# Mutating a helical minibinder against Sm D2

The target is small nuclear ribonucleoprotein Sm D2, a core protein of the spliceosome.

Target sequence: MSLLNKPKTEMTPEELQKREEEEFNTGPLSVLTQSVKNNTQVLVNCRNNKKLLGRVKAFDRHCNMVLENVKEMWTEVPKSGKGKKKSKPVNKDRYISKMFLRGDSVIVVLRNPLITGK

Starting binder, 82 residues: PSELEEAKMETKMFFGMLSSSPEQGIRFAEEALRQVKAQYRFSKARGEEDIAYRLRLFIEALREYIRELRRELRRERRRASQ

Modelled complex:
């Protein structure tokens, strides 16, 4: 039974420690842990429609993180698209050598799906 | 456009930037889909409804992208088999 569904106010100290371990072994924290350990990239979806591909240098349980060698990617729709159904989104990207990302901006963290060395 | 249509458009553009062929794109998107589904279940279990909603949009966008790539791959195979 997962302790992730139980209110913390109903937990013993032992259950709280086990819950923390479960959090690090599942979900986004496990992906961040593996990125630091294996020096591998992650893909981060952010609430502002930006995606980040980079390596995790450091992180905490709230998914606040320091990323390195980041490719930041997003799309923009030209603002003068009045009445025109052909205002096509434009892909944008930029390189960021090092950045801090607030955990509350994170929707999902994925291990880089293209880890085939391509 | 709806949030779903935005998610589809963003997913297609973004994942298209990351792959060099329909075959690679399918593999990339299928692996991403597997990971997103796992995190969707995690978010639902924690009652994080806003995150779960956004992940559901991403799941559907990934499914549509995979369908588009499979259609493209079939067209390429037909042209190659003259």
């Amino acid at each position: 039974m997962s302790l992730l569904n139980k209110p913390k106010t109903e937990m013993t100290p032992e259950e709280l420690q086990k819950r923390e371990e479960e959090e690090f072994n599942t979900g986004p924290l496990s992906v961040l842990t593996q990125s630091v350990k294996n020096n591998t990239q992650v893909l981060v979806n952010c609430r502002n429609n930006k995606k980040l591909l980079g390596r995790v240098k450091a992180f905490d349980r709230h998914c606040n993180m320091v990323l390195e060698n980041v490719k930041e990617m997003w799309t923009e729709v030209p603002k003068s698209g009045k009445g025109k159904k052909k205002s096509k989104p434009v892909n944008k990207d930029r390189y960021i050598s090092k950045m801090f990302l607030r955990g509350d901006s994170v929707i999902v963290v994925l291990r880089n799906p293209l880890i085939t060395g391509k | 456009p709806s949030e779903l249509e935005e998610a589809k458009m963003e997913t297609k553009m973004f994942f298209g930037m990351l792959s060099s062929s329909p075959e690679q794109g399918i593999r990339f998107a299928e692996e991403a889909l597997r990971q997103v589904k796992a995190q969707y279940r995690f978010s639902k279990a924690r009652g994080e409804e806003d995150i779960a909603y956004r992940l559901r949009l991403f799941i559907e966008a990934l499914r549509e992208y995979i369908r588009e790539l499979r259609r493209e791959l079939r067209r390429e195979r037909r042209r190659a088999s003259q």

The site is mostly strand surface. Binder helix 1 lies across target K51, M73 and N91. Helix 2 runs from target P113 over L110 and V108 to P28, and helix 3 meets target N45, I107 and the loop residue R47.

All structures and changes in binding described here are computed predictions, with no measurement to confirm them. Each candidate is compared with its parent, the best design so far.

## 1. M13F and M17V

M13F and M17V, both in helix 1, give a predicted gain. Phenylalanine keeps the contact with target N91 and trades T75 for M73, while the shorter valine moves from target N91 to M73. Gathering hydrophobic side chains around this methionine may improve packing, though neither mutation is tested alone. Both are carried forward.

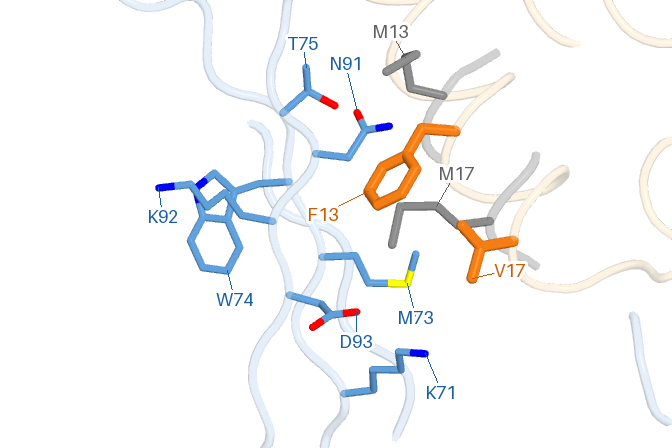
M13F and M17V near target M73, T75 and N91, with old side chains gray, new ones orange and target residues blue. Throughout, dashed lines are the polar contacts of just the one model drawn; the text counts only contacts that most of the models share.

## 2. Q24E and Q39R

Q24E with Q39R, in helix 2, is predicted to strengthen binding. Position 24 has no stable target contact before or after. R39 gives up glutamine's hydrogen bond to the target V109 backbone, stays against V108 and touches P28 instead of G27. Binder F13 gains target W74, while binder F42 loses target L4. Arginine's long aliphatic stem may suit the nonpolar patch. Both mutations join the parent.

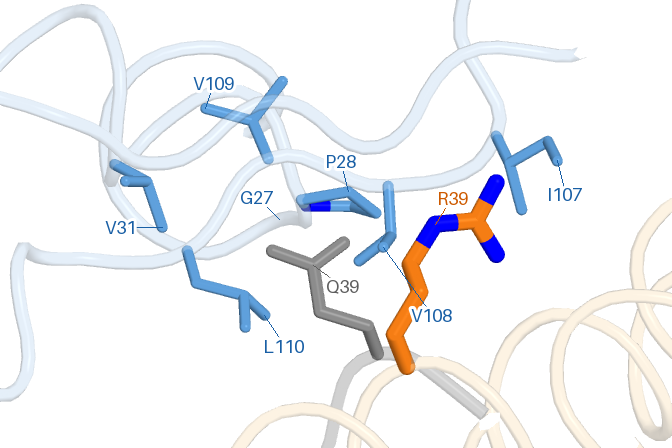
Q39R beside target G27, P28, V108 and V109.

## 3. L18I and Q35N

L18I and Q35N bring a large predicted loss, and the binder cannot be placed reliably. In the parent, L18 rests on target L114, and Q35 lies against target L110 while hydrogen bonding to the R111 backbone. Asparagine may be too short for that bond, and isoleucine's branching may fit less well.

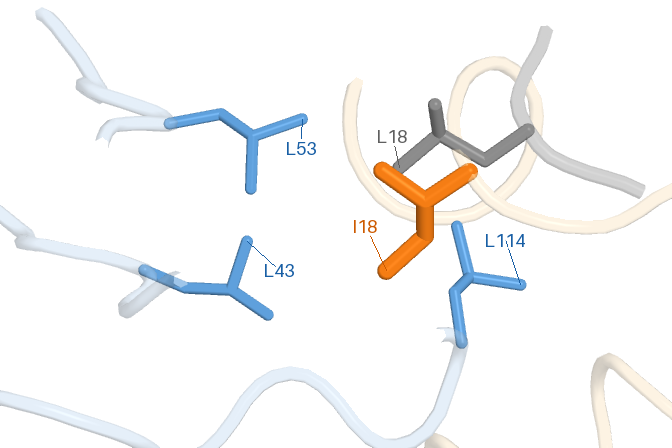
L18I with target L43, L53 and L114.

## 4. F42T and I51L

With F42T and I51L, predicted binding is reduced. Threonine loses the ring's contact with target P28, and binder R39 leaves that proline too. In helix 3, L51 settles against target I107, which isoleucine only grazed. Uncovering the proline plausibly costs more than this packing returns.

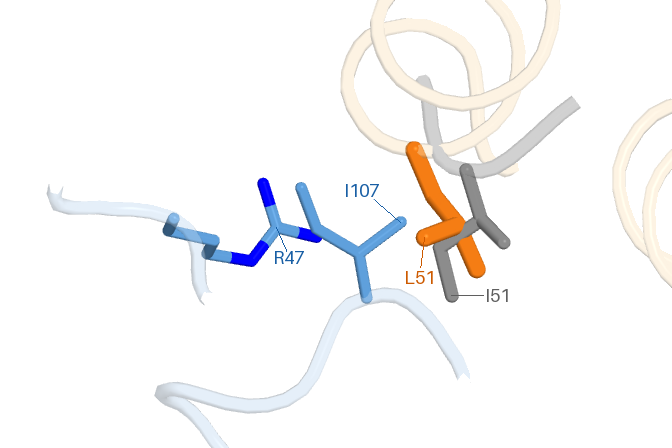
I51L beside target R47 and I107.

## 5. L18E and F28L

L18E and F28L make a much poorer predicted binder, with no dependable model of the complex. The parent's L18 and F28 both cover target L114, and the ring also reaches target P113 and G117. A carboxylate probably suits this greasy patch badly, and leucine offers less surface than phenylalanine.

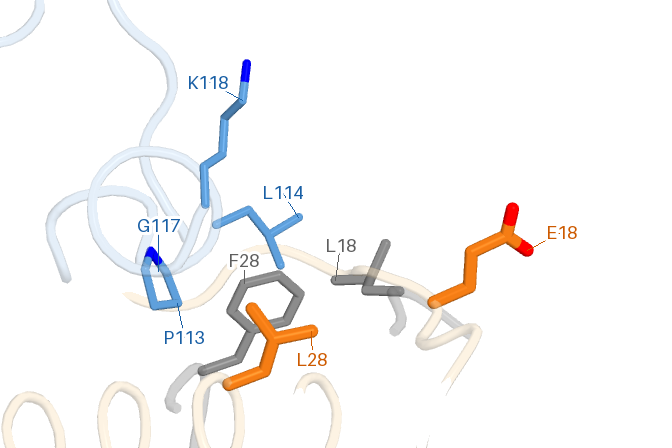
L18E and F28L laid onto the parent's pose, near target P113, L114 and G117.

## 6. R54M and L55F

R54M and L55F, in helix 3, are predicted to weaken binding greatly, leaving the placement uncertain. Both parent residues touch target I107, and L55 also meets target V108. Methionine removes a positive charge near target R47, which looks helpful, but any benefit may be outweighed by altered packing or the bulk of phenylalanine.

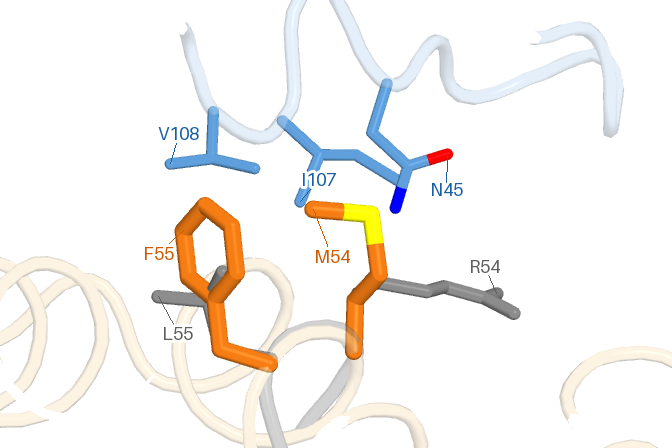
R54M and L55F laid onto the parent's pose, near target N45, I107 and V108.

## 7. T11A and R27H

For T11A with R27H, the predicted loss is large and no trustworthy pose emerges. The parent's T11 only brushes target K51, whereas R27 hydrogen bonds to the backbone of target G117. Histidine may not reach as far, although these peripheral contacts hardly explain so large an effect.

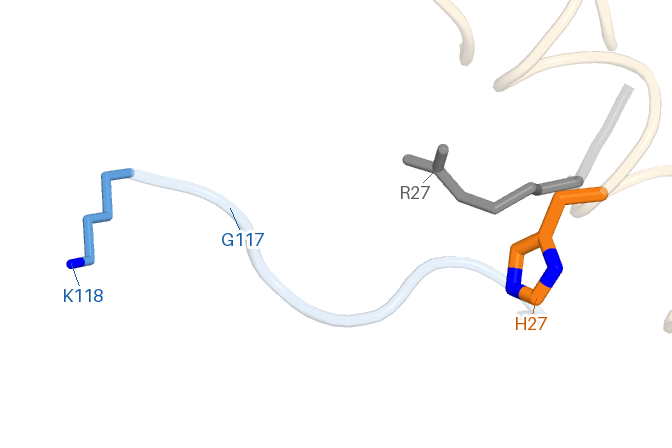
R27H near target G117 and K118.

## 8. F14W and F42Y

F14W and F42Y sharply reduce predicted binding, and the complex is unresolved. In the parent, F14 nestles among target L43, K51 and M73, while F42 lies on target P28. Tryptophan may overfill the first site. Tyrosine adds only a hydroxyl, but this pair cannot separate the two effects.

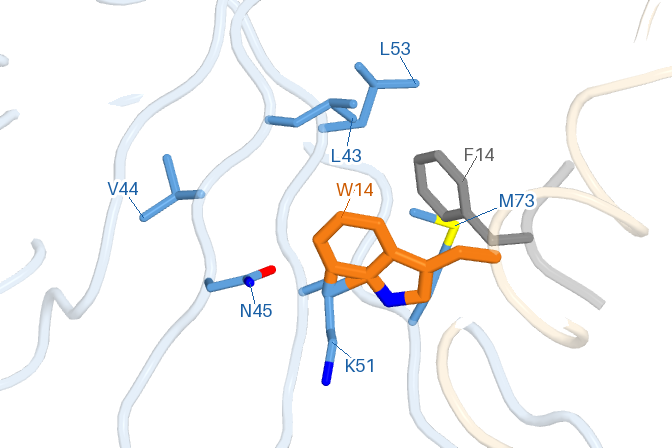
F14W among target L43, K51 and M73.

## 9. F14L and I51N

The candidate carrying F14L and I51N is a poorer predicted binder. L14 retains target L43, K51 and M73. N51 replaces a glancing contact with hydrogen bonds to target R47 and the I107 backbone, while binder F58 loses target K51. Leucine may fill the site less completely, and the new bonds may not repay the cost of shedding water.

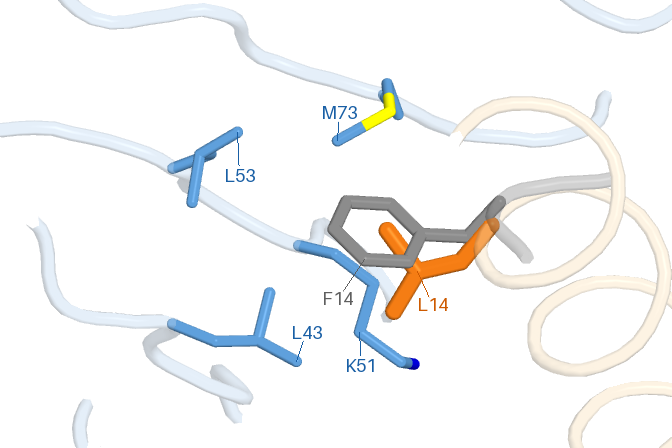
F14L among target L43, K51, L53 and M73.

## 10. E6V and D50L

E6V and D50L produce a large predicted loss. Position 6 goes from skimming target N49 to resting on T75, and L50 forfeits aspartate's salt bridge with target R47. The binder shifts, with its E10 leaving target N49 and its E31 leaving target P113. The salt bridge may help hold the helices in register.

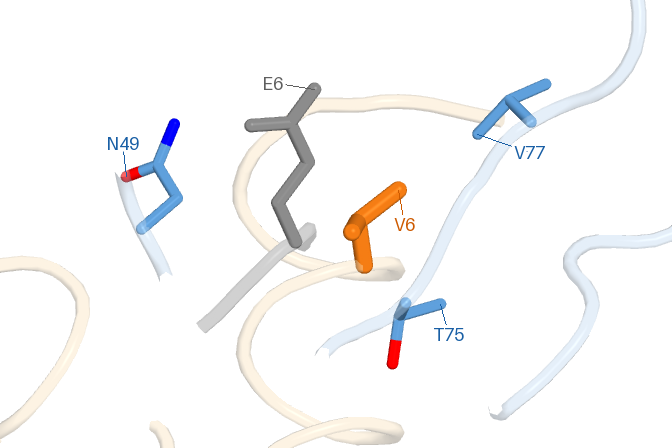
E6V near target N49, T75 and V77.

## 11. V17M and Q35E

V17M with Q35E is predicted to weaken binding severely, with no reliable pose. The first mutation replaces the valine that sits on target M73. The second preserves glutamine's size but removes its hydrogen-bond donor, which the target R111 backbone probably requires of a partner.

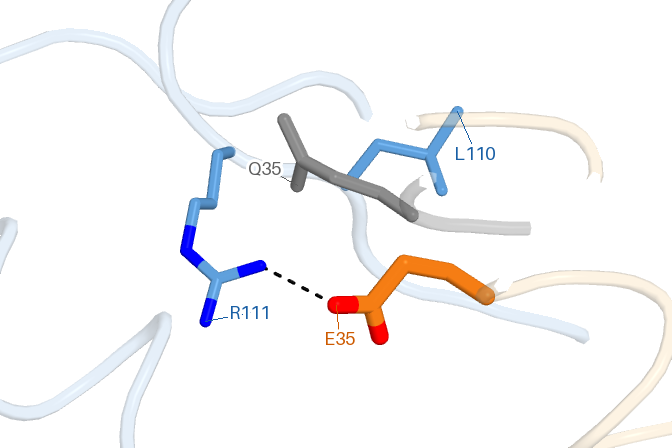
Q35E beside target L110 and R111.

## 12. E31V and D50L

Predicted binding is greatly reduced by E31V and D50L, and the binder's position is uncertain. The parent's E31 leans on target P113, and D50 pairs with target R47. Leucine cannot form that ion pair. A second loss involving D50L suggests the charge matters, though valine's low helix propensity could contribute.

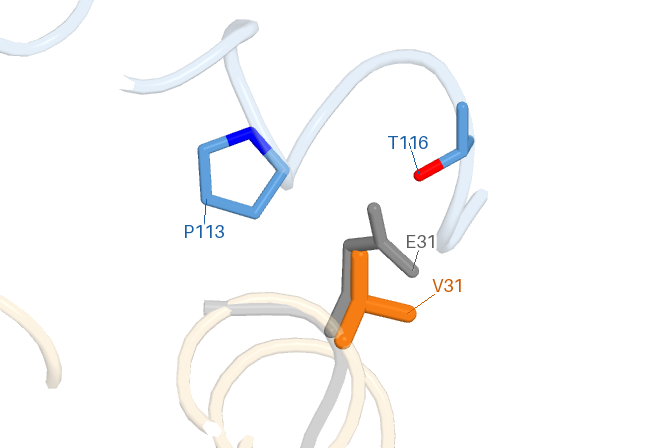
E31V laid onto the parent's pose, near target P113 and T116.

## 13. E10D and F42Y

With E10D and F42Y, predicted binding is improved. D10 stays against target N49 but exchanges the salt bridge with target K51 for a hydrogen bond to the T75 backbone. Y42 covers target G27 as well as P28, and binder M9 gains target T75.

The shorter acid may seat helix 1 better while tyrosine extends helix 2's coverage. Since Y42 is tolerated here, F14W becomes the likelier cause of candidate 8's loss. D10 and Y42 both enter the parent.

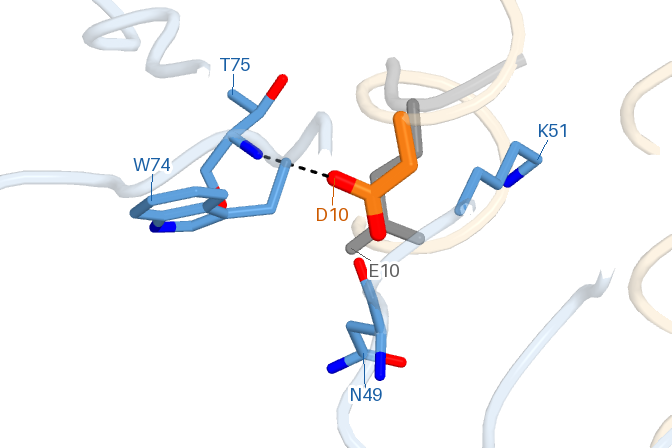
E10D with target N49, K51, W74 and T75.

## 14. F14I and E31S

F14I and E31S yield a much poorer predicted binder. I14 keeps the ring's neighbors, and S31 retains target P113 but loses G117. Binder E6 and D10 lose their contacts with target N49, although D10 gains a salt bridge with target K51. Isoleucine may touch the same residues as a flat ring without seating helix 1 as well.

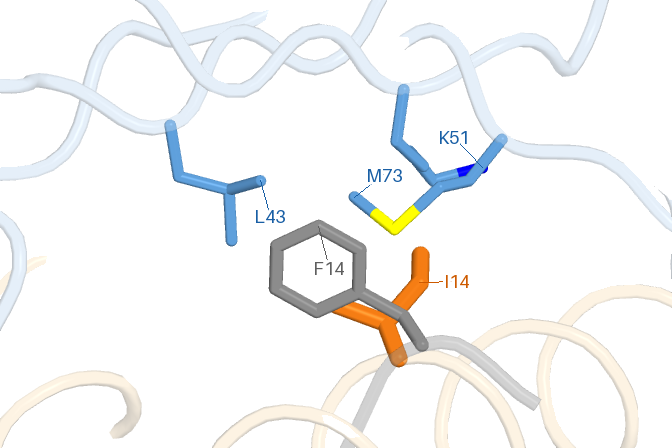
F14I among target L43, K51 and M73.

## 15. K37E and R39Q

K37E and R39Q lead to a large predicted loss. Position 37 stays clear of the target. Q39 recovers the hydrogen bond to the target V109 backbone but loses V108, and binder D10 loses target N49 and T75. This fits a preference for arginine, as in candidate 2, though the charge reversal at 37 may also matter.

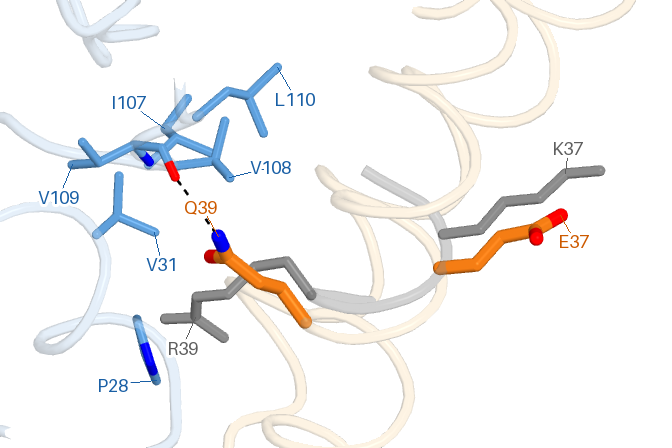
K37E and R39Q, with target P28, V108 and V109.

## 16. E31S and A32W

E31S and A32W are predicted to weaken binding markedly, and no convincing complex forms in the model. Both parent residues sit against target P113. Alanine lets helix 2 approach closely, so tryptophan may disturb that fit, while serine offers less surface than glutamate.

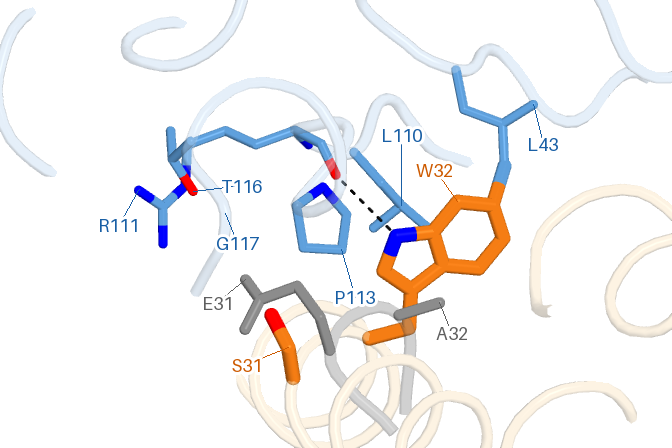
E31S and A32W near target L110, R111 and P113.

## 17. A32W and R39Q

A32W with R39Q gives a large predicted loss, without a dependable pose. Helix 2 gains bulk facing target P113 and loses the arginine that spans target P28 and V108. Each mutation has already appeared in a poorer candidate, so either could be responsible.

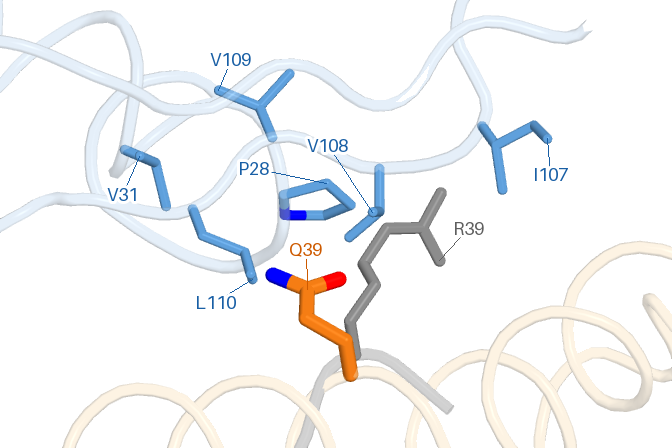
R39Q beside target P28, V108 and V109.

## 18. F14I and F28L

After F14I and F28L, predicted binding is steeply reduced and the placement is unclear. The parent's F14 occupies the site formed by target L43, K51 and M73, and its F28 covers target L114. Replacing both rings with smaller side chains probably loosens the hydrophobic packing.

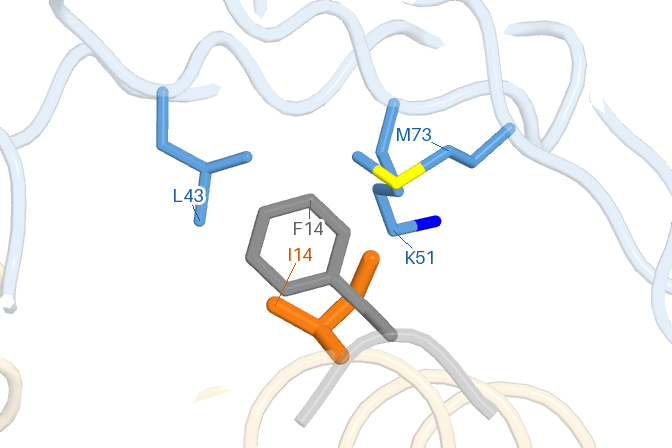
F14I with target L43, K51 and M73.

## 19. M9R and A32W

M9R and A32W make a far poorer predicted binder. R9 keeps target P89 but loses T75 and V77. W32 finds room here, adding target L43, L110 and a hydrogen bond to the R111 backbone, yet binder D10 loses target N49 and T75. Accommodating tryptophan may come at helix 1's expense, or arginine may unsettle that helix directly.

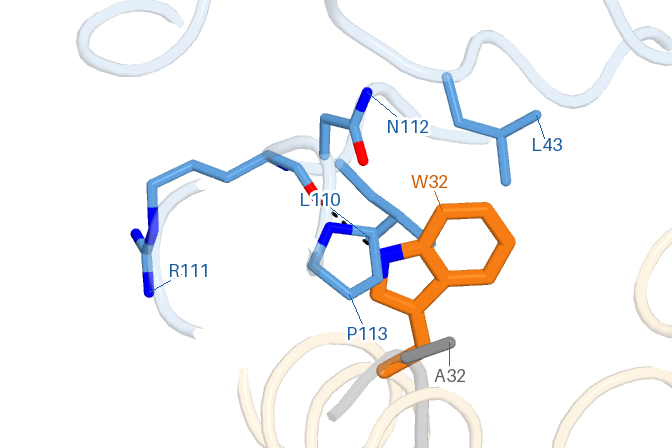
A32W among target L43, L110, R111 and P113.

## The final design

Candidate 13 is the best overall, carrying E10D, M13F, M17V, Q24E, Q39R and F42Y. It is a far better predicted binder than the starting design, and its interface is modelled with confidence.

Final sequence: PSELEEAKMDTKFFFGVLSSSPEEGIRFAEEALRQVKARYRYSKARGEEDIAYRLRLFIEALREYIRELRRELRRERRRASQ

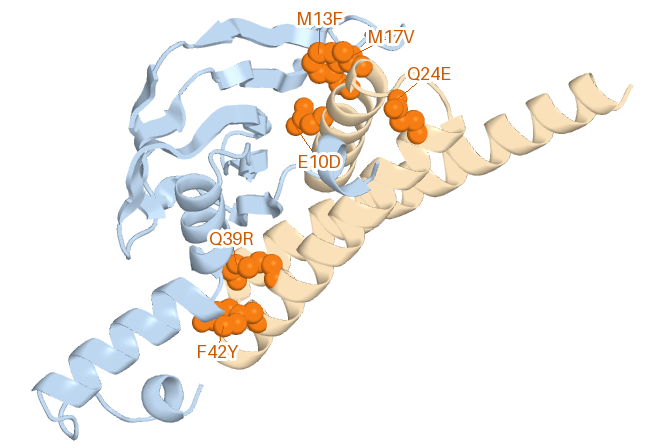
The final complex, with the target pale blue, the binder pale orange and side chains that differ from the start as orange spheres.

## What Sm D2 wants from a binder

Because mutations come in pairs, preferences at single positions are inferences. On helix 1, the predictions favor F13, F14 and V17 clustered around target M73, with the short acid D10 beside target N49 and T75. Hydrophobic L18 and F28 cover target L114.

On helix 2, they favor a small A32 and a longer E31 against target P113, the amide of Q35 at the target R111 backbone, and long R39 with aromatic Y42 over target P28. On helix 3, they favor acidic D50 opposite target R47, with L55 and F58 supplying nonpolar cover for target V108.

The predictions argue against resizing binder F14, putting tryptophan at 32, shortening or charging Q35, and removing the acid at 50. Added contacts alone are a poor guide, since several candidates gain them locally while losing others across the interface.